# A minibinder against a SPOC domain-containing protein from Nephilidae

Target sequence: MACRHIEKYPTLWMGNLIVNGFTTMVKLIYVAGDISVAFDALPKIGEIPSIFFENDVKTKLIDDHIHKYKKSCVLTALPFGNTEEERQRHASTMFTGVIRYLKSIEATGATGVLLNDEECKVHLYLKSEGSTNILATLAPDWFHAFYDRLFLIVALYK

Starting binder sequence: MEELRRRIIDFLRNAPILKENLSEQYQRFWELMSQFMEKLRKSGEMTPDTLRELASYQRQFEEKIEEAENQ

Structure prediction before any mutation:
Amino acid sequence: MACRHIEKYPTLWMGNLIVNGFTTMVKLIYVAGDISVAFDALPKIGEIPSIFFENDVKTKLIDDHIHKYKKSCVLTALPFGNTEEERQRHASTMFTGVIRYLKSIEATGATGVLLNDEECKVHLYLKSEGSTNILATLAPDWFHAFYDRLFLIVALYK
Amino acid sequence: MEELRRRIIDFLRNAPILKENLSEQYQRFWELMSQFMEKLRKSGEMTPDTLRELASYQRQFEEKIEEAENQ
């Protein structure tokens, strides 16, 4: 049922998010903003399929960053696997590694570097009241379908 | 671009997607998706219609994966 309402939310990328040594394999789904930001900055096929998030962030104000930059793109990161067993393993790694780590240091997210476009800032956010309110505003159909799923938010700013 | 669309459609209709070959078929499909997205990027054809087209191919593939996993 919910899947029929997501025809405008394509997956743009699959690969690893790496936070403090914790690796989780995800797919990145476009939900809002200027998609050309993602097409320009995300690693291409044949490049290293990883995004490194080196610094934790304690800000809860994703909407401040969206309005601060000339262009932004909001993506969601869902666990990915070629089989259900692989997907469940990667979901477990997301929860017990990345999410648990960030929560243990009271961070709301992390920031990283995109080698294809050094002017592009990439932010990872945990689900929170603030970040989910923004998703519900920007992509209500996506939010209605996926609000209770395990996911992270990846925002690109330039 | 029409040749790539034809290849994607042929893959979705004809590729044998079975429980034992899901990893191979994911790799094949995502190579096609990456090629399609790169052509859209280079041509500047990132419109609401082409985004819906991209999502539609992905939805069709996911349905075949779900069918294969339930066999």

Every structure here was predicted, and every statement about binding was inferred from those models rather than measured.

## Helix 3 and the helix 2 rim

The first step put phenylalanine in place of the binder's Leu54, which packed against target Pro10 from helix 3. The predicted outcome was a large loss of affinity. Phe54 still met Pro10, but the distant hydrogen bond from binder Glu69 to the target's Glu84 backbone disappeared. The rigid ring may have changed how the helix lay.

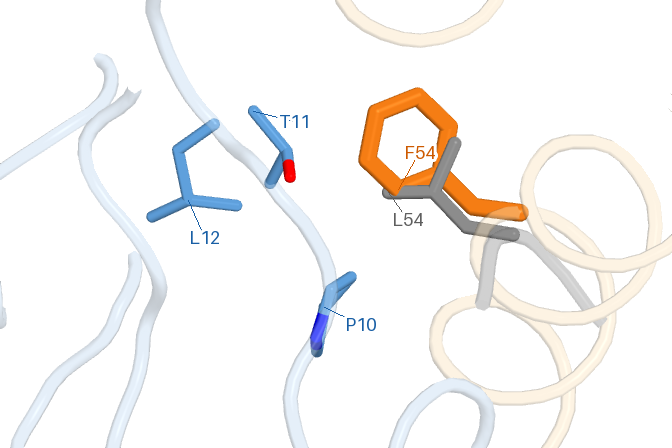
Phenylalanine (orange) in place of Leu54 (gray), with target Pro10, Thr11 and Leu12 in blue. In every panel, a dashed line is a polar contact in that particular model; the text follows the consensus of the predictions, so the two can differ.

Next came asparagine in place of both Tyr26, which lay against target Phe80 and Asn82, and Arg59, which grazed target Cys3. This rendered the binder neither more nor less potent in the model. Asn26 gave up Phe80 but hydrogen-bonded to the Asn82 backbone, and Asn59 bonded to the target's Arg4 backbone, perhaps offsetting the lost aromatic packing.

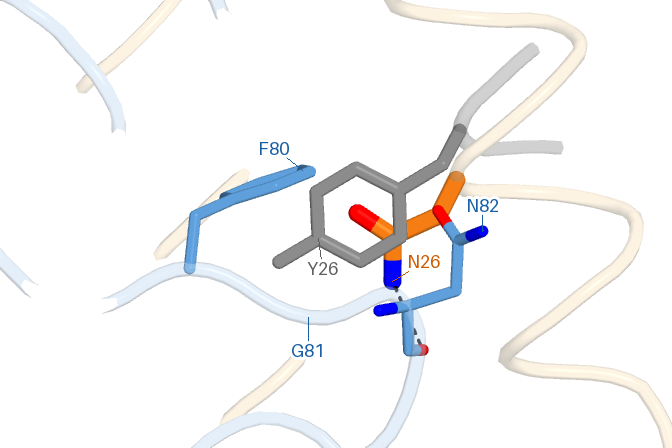
Asparagine in place of Tyr26, beside target Phe80, Gly81 and Asn82.

Histidine in place of Leu40, which had no stable target contact, was paired with glutamine in place of Leu51, which touched target Ile35. This was likely a far poorer binder than the incumbent, still the starting design. His40 reached target Phe39, Gln51 found no lasting partner, and the binder shifted position. Losing a hydrophobic anchor on Ile35 could explain this, though either edit may have contributed.

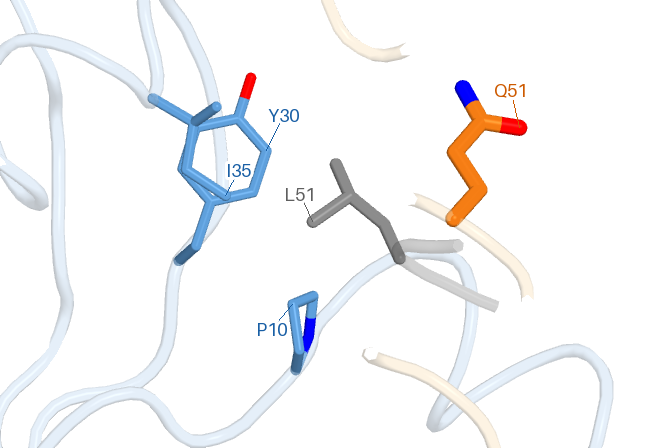
Glutamine in place of Leu51, near target Pro10, Tyr30 and Ile35.

With aspartate in place of Leu54, the neighbor of target Pro10, predicted binding came out far weaker. No reliable complex emerged. A carboxylate is costly to bury against a proline ring, and the two edits here suggested that the site needed both leucine's shape and its nonpolar surface.

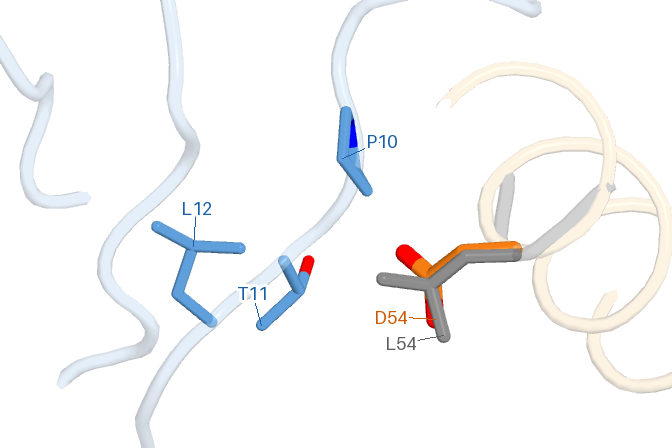
Aspartate in place of Leu54, overlaid on the incumbent's pose near target Pro10 and Leu12.

The following step put isoleucine in place of Leu51, on target Ile35, and asparagine in place of Arg59, at the fringe of target Cys3. The prediction was a gain of affinity, and this became the incumbent. Ile51 spanned target Pro10 and Ile35, while Asn59 hydrogen-bonded to the target's Ile6 backbone. The branched side chain plausibly fitted the hydrophobic patch better, although it was not tested alone.

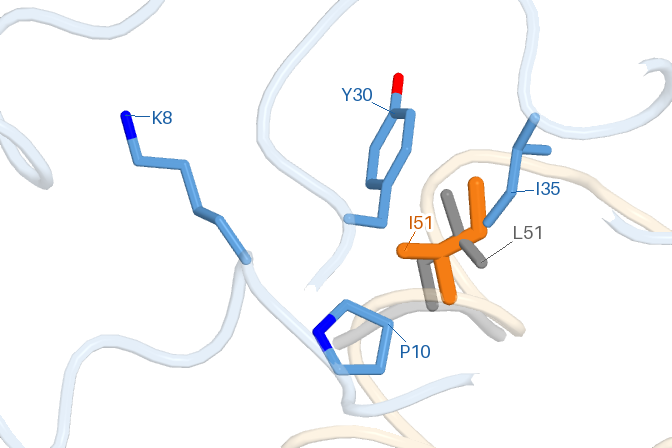
Isoleucine in place of Leu51, among target Lys8, Pro10, Tyr30 and Ile35.

Leucine in place of Ala55, which sat against target Glu7 and Pro10, came with tyrosine in place of Ser56, which hydrogen-bonded to that same Glu7. The pair rendered the binder far less potent by prediction, and it could not be placed with confidence. Enlarging two adjacent small residues probably crowded the target's N-terminal loop.

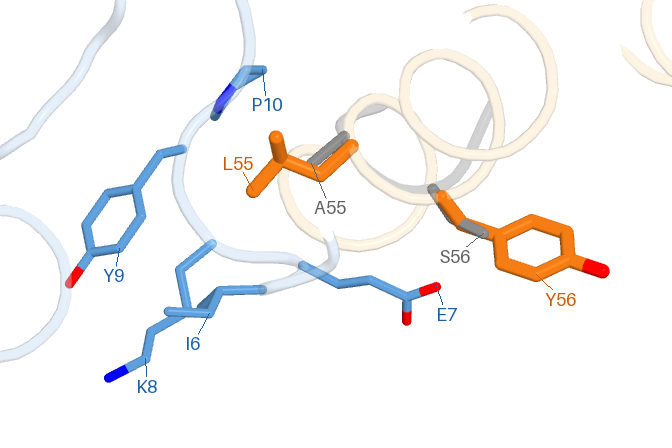
Leucine in place of Ala55 and tyrosine in place of Ser56, overlaid on the incumbent's pose beside target Ile6 through Pro10.

Alanine then went in place of Ser23, by now only brushing target Asn82, and arginine in place of Asn59, the partner of the target's Ile6 backbone. This binder was likely on par with the incumbent, which stayed. Ala23 rested on Asn82, and Arg59 formed a salt bridge with target Glu7. One polar contact seemed to substitute for another, hinting that Ile51 had mattered more than Asn59 in the earlier gain.

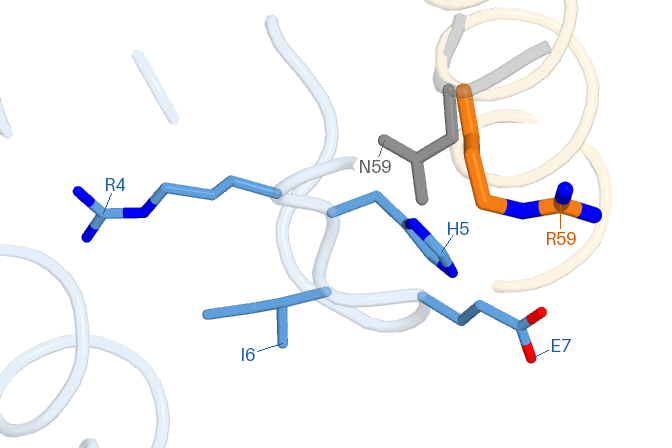
Arginine in place of Asn59, along target Arg4 through Glu7.

## The target's Phe39 helix and N-terminal loop

Arg41, on binder helix 2, packed against target Phe39 but lay near the like charge of target Lys44, while binder Arg52 leaned on target Glu7. With tyrosine in place of each, modelled binding came out about equal to the incumbent's. Tyr41 covered target Ser36 and Phe39 and hydrogen-bonded to Asp40. Tyr52 bonded to Glu7, but binder Glu62 lost its salt bridge to target Lys27, so gains and losses may have cancelled.

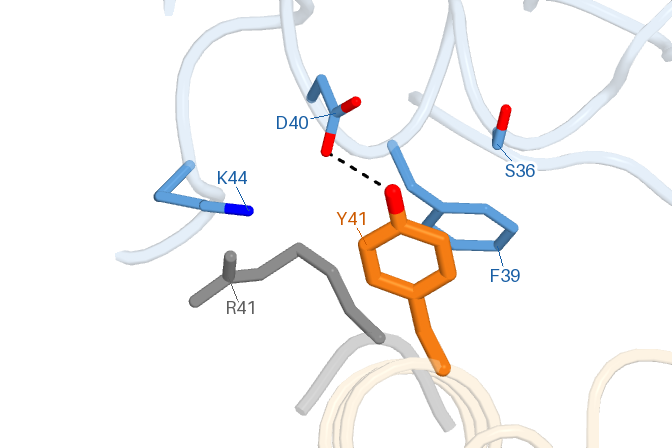
Tyrosine in place of Arg41, beside target Ser36, Phe39, Asp40 and Lys44.

Glutamine in place of Met37, which packed on target Leu12 and Phe39, was combined with proline in place of Glu66, which formed a salt bridge with target Arg4. A large loss of affinity was predicted. Gln37 kept Phe39 but traded its packing on Leu12 for a backbone hydrogen bond, and Pro66 held no contact. Both edits were suspect, since one put an amide in a greasy site and the other a proline inside helix 3.

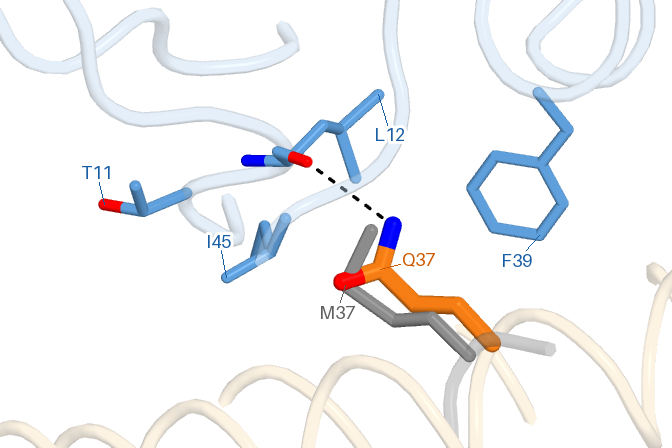
Glutamine in place of Met37, near target Leu12, Phe39 and Ile45.

Proline in place of Arg52, against target Glu7, came with valine in place of Glu62, the salt-bridge partner of target Lys27. These rendered the modelled binder far less potent. Pro52 scarcely reached Glu7, and Val62 settled on target Cys3. Proline cannot donate a backbone hydrogen bond and valine is a poor helix former, so a weakened helix 3 may have compounded the lost charge pair.

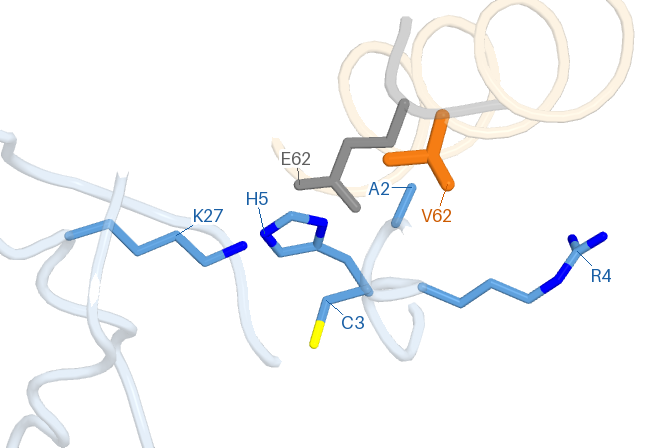
Valine in place of Glu62, near target Cys3, Arg4 and Lys27.

Two charges were then reversed, with glutamate in place of Arg41, near target Phe39 and Lys44, and arginine in place of Glu66, paired with target Arg4. The result was likely a much poorer binder than the incumbent, with no dependable pose. Glu41 might have been repelled by target Asp40, and Arg66 by target Arg4.

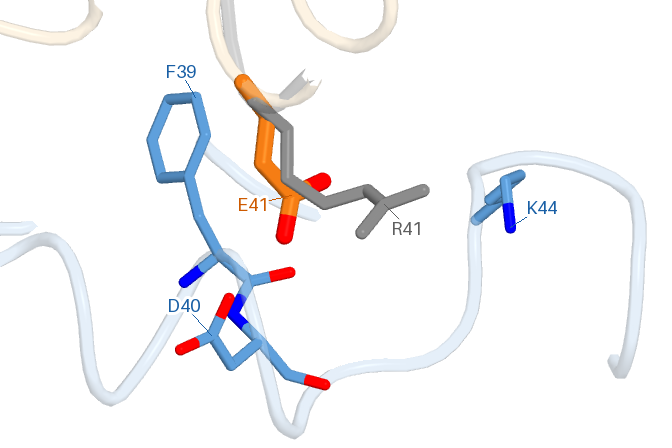
Glutamate in place of Arg41, overlaid on the incumbent's pose beside target Phe39, Asp40 and Lys44.

With asparagine alone in place of Ala55, close against target Glu7 and Pro10, computed binding came out weaker. Asn55 kept both neighbors and added hydrogen bonds to the target's Ile6 and Glu7 backbone, yet binder Arg52 left Glu7 and binder Glu62 lost target Lys27. The extra bulk apparently cost more than the bonds repaid.

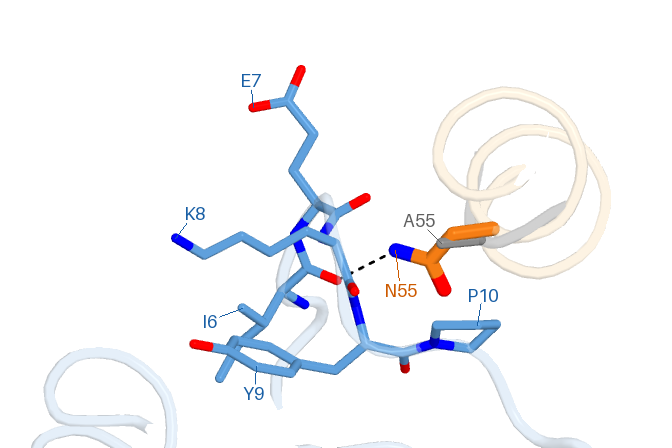
Asparagine in place of Ala55, against target Ile6 through Pro10.

Another step put only tyrosine in place of Arg41, on target Phe39 and near Lys44. The predicted outcome was a gain of affinity, and the edit joined the incumbent. Tyr41 packed across target Ser36, Phe39 and Asp40 and hydrogen-bonded to Asp40. A neutral ring probably covered this helix better while relieving repulsion from Lys44, a benefit that Tyr52 had seemingly masked earlier.

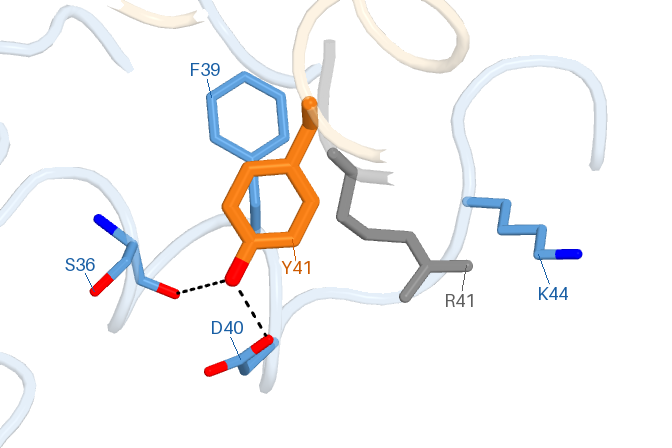
Tyrosine in place of Arg41, with target Ser36, Phe39, Asp40 and Lys44.

Leucine in place of Ile51, which bridged target Pro10 and Ile35, accompanied valine in place of Ala55, which touched target Glu7, Lys8 and Pro10. This rendered the binder less potent in the prediction. Leu51 made only glancing contacts, Val55 met target Glu7, Tyr9 and Pro10, and binder Asn59 lost its bond to target Ile6. Valine may have propped the helix away just as leucine loosened its grip.

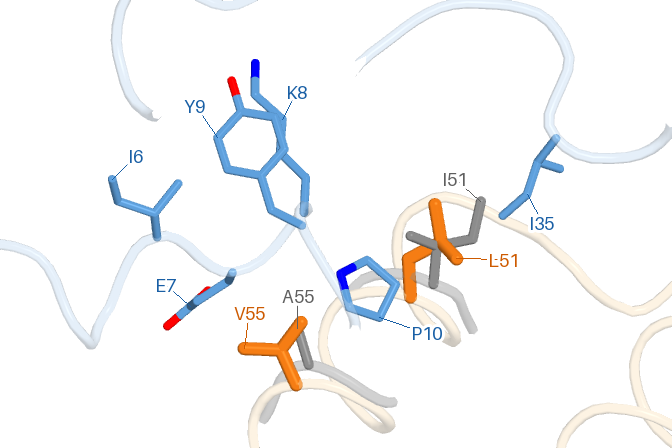
Valine in place of Ala55 and leucine in place of Ile51, near target Glu7, Pro10 and Ile35.

Glutamine in place of Met37, on target Leu12 and Phe39, was next paired with aspartate in place of Asn59, which bonded to the target backbone at Arg4 and Ile6. This was likely a far poorer binder than the incumbent, and its position was uncertain. Both large losses involving Gln37 pointed toward a need for hydrophobic packing there, although Asp59 could also have been repelled by target Glu7.

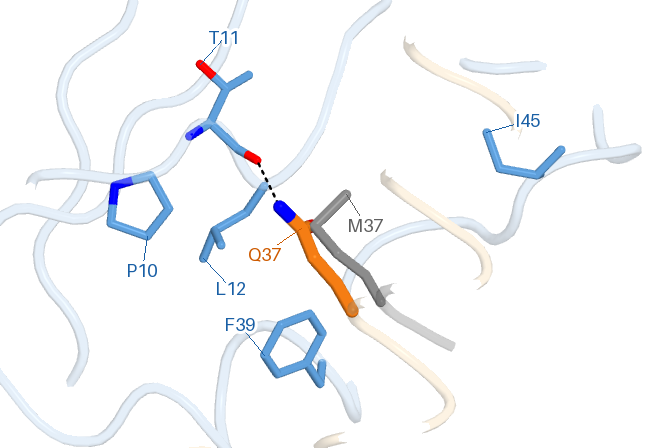
Glutamine in place of Met37, overlaid on the incumbent's pose near target Leu12 and Phe39.

## The rim around target Asn82 to Glu84 and the end of helix 3

Binder Ser23 hydrogen-bonded to target Asn82 in the incumbent, and binder Glu69 to the target's Glu84 backbone. With alanine in place of Ser23 and aspartate in place of Glu69, predicted binding came out stronger, and both were kept. Ala23 only skimmed Asn82, while Asp69 retained the backbone bond and added packing on target Thr83. Binder Tyr26 gained target Met14, and binder Trp30 gained target Leu12 and Trp13. The shorter side chains may have let helix 2 settle closer, though their separate effects were unknown.

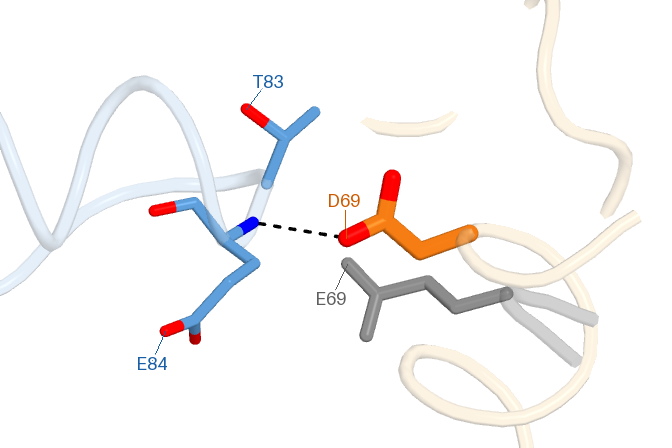
Aspartate in place of Glu69, beside target Thr83 and Glu84.

Alanine went in place of Glu63, which had no persistent target contact. No change in affinity was predicted, and the incumbent stayed. Ala63 made no steady contact either, as expected for a position off the interface, although binder Arg52 returned to target Glu7.

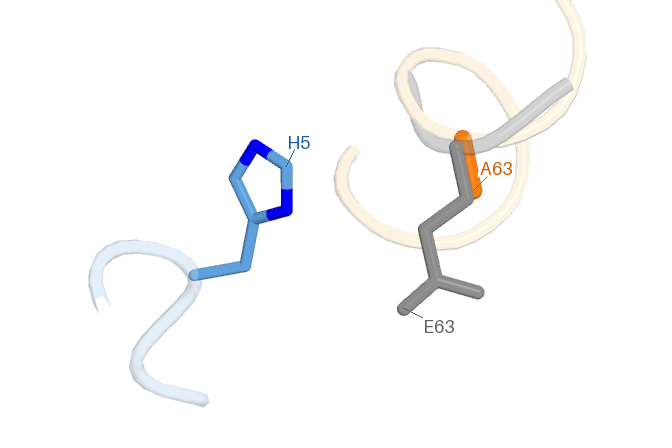
Alanine in place of Glu63, with target His5.

## What the target wants from a binder

The best design carried Ala23, Tyr41, Ile51, Asn59 and Asp69. It had a confidently modelled interface and was predicted to bind far better than the starting design.

Final binder sequence: MEELRRRIIDFLRNAPILKENLAEQYQRFWELMSQFMEKLYKSGEMTPDTIRELASYQNQFEEKIEEADNQ

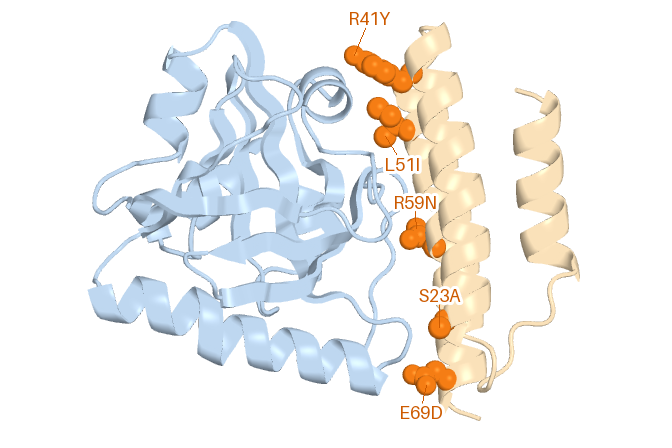
The final complex, with the target pale blue, the binder pale orange and the side chains that differ from the start as orange spheres.

The predictions favored a hydrophobic center of closely fitting side chains. On binder helix 3, that meant isoleucine at 51 between target Pro10 and Ile35, leucine at 54 on Pro10, and a small alanine at 55 against the N-terminal loop. On helix 2, it meant methionine at 37 on target Leu12 and Phe39, and tyrosine at 41 covering Phe39 and bonding to Asp40. Binder Trp30 on target Thr11 through Met14, Met46 on target Ile35 and Phe39, and Gln58 on the target's Thr11 backbone also carried the interface, but were never edited.

The rim appeared more forgiving. Binder position 59 accepted asparagine or arginine, 63 tolerated alanine, and the shorter Ala23 and Asp69 were favored as a pair. The predictions argued against bulk at 55 and an aromatic ring or charge at 54. On the less certain evidence of paired edits, they also disfavored polar residues at 37 and 51, prolines within helix 3, and charges placed opposite like charges on the target.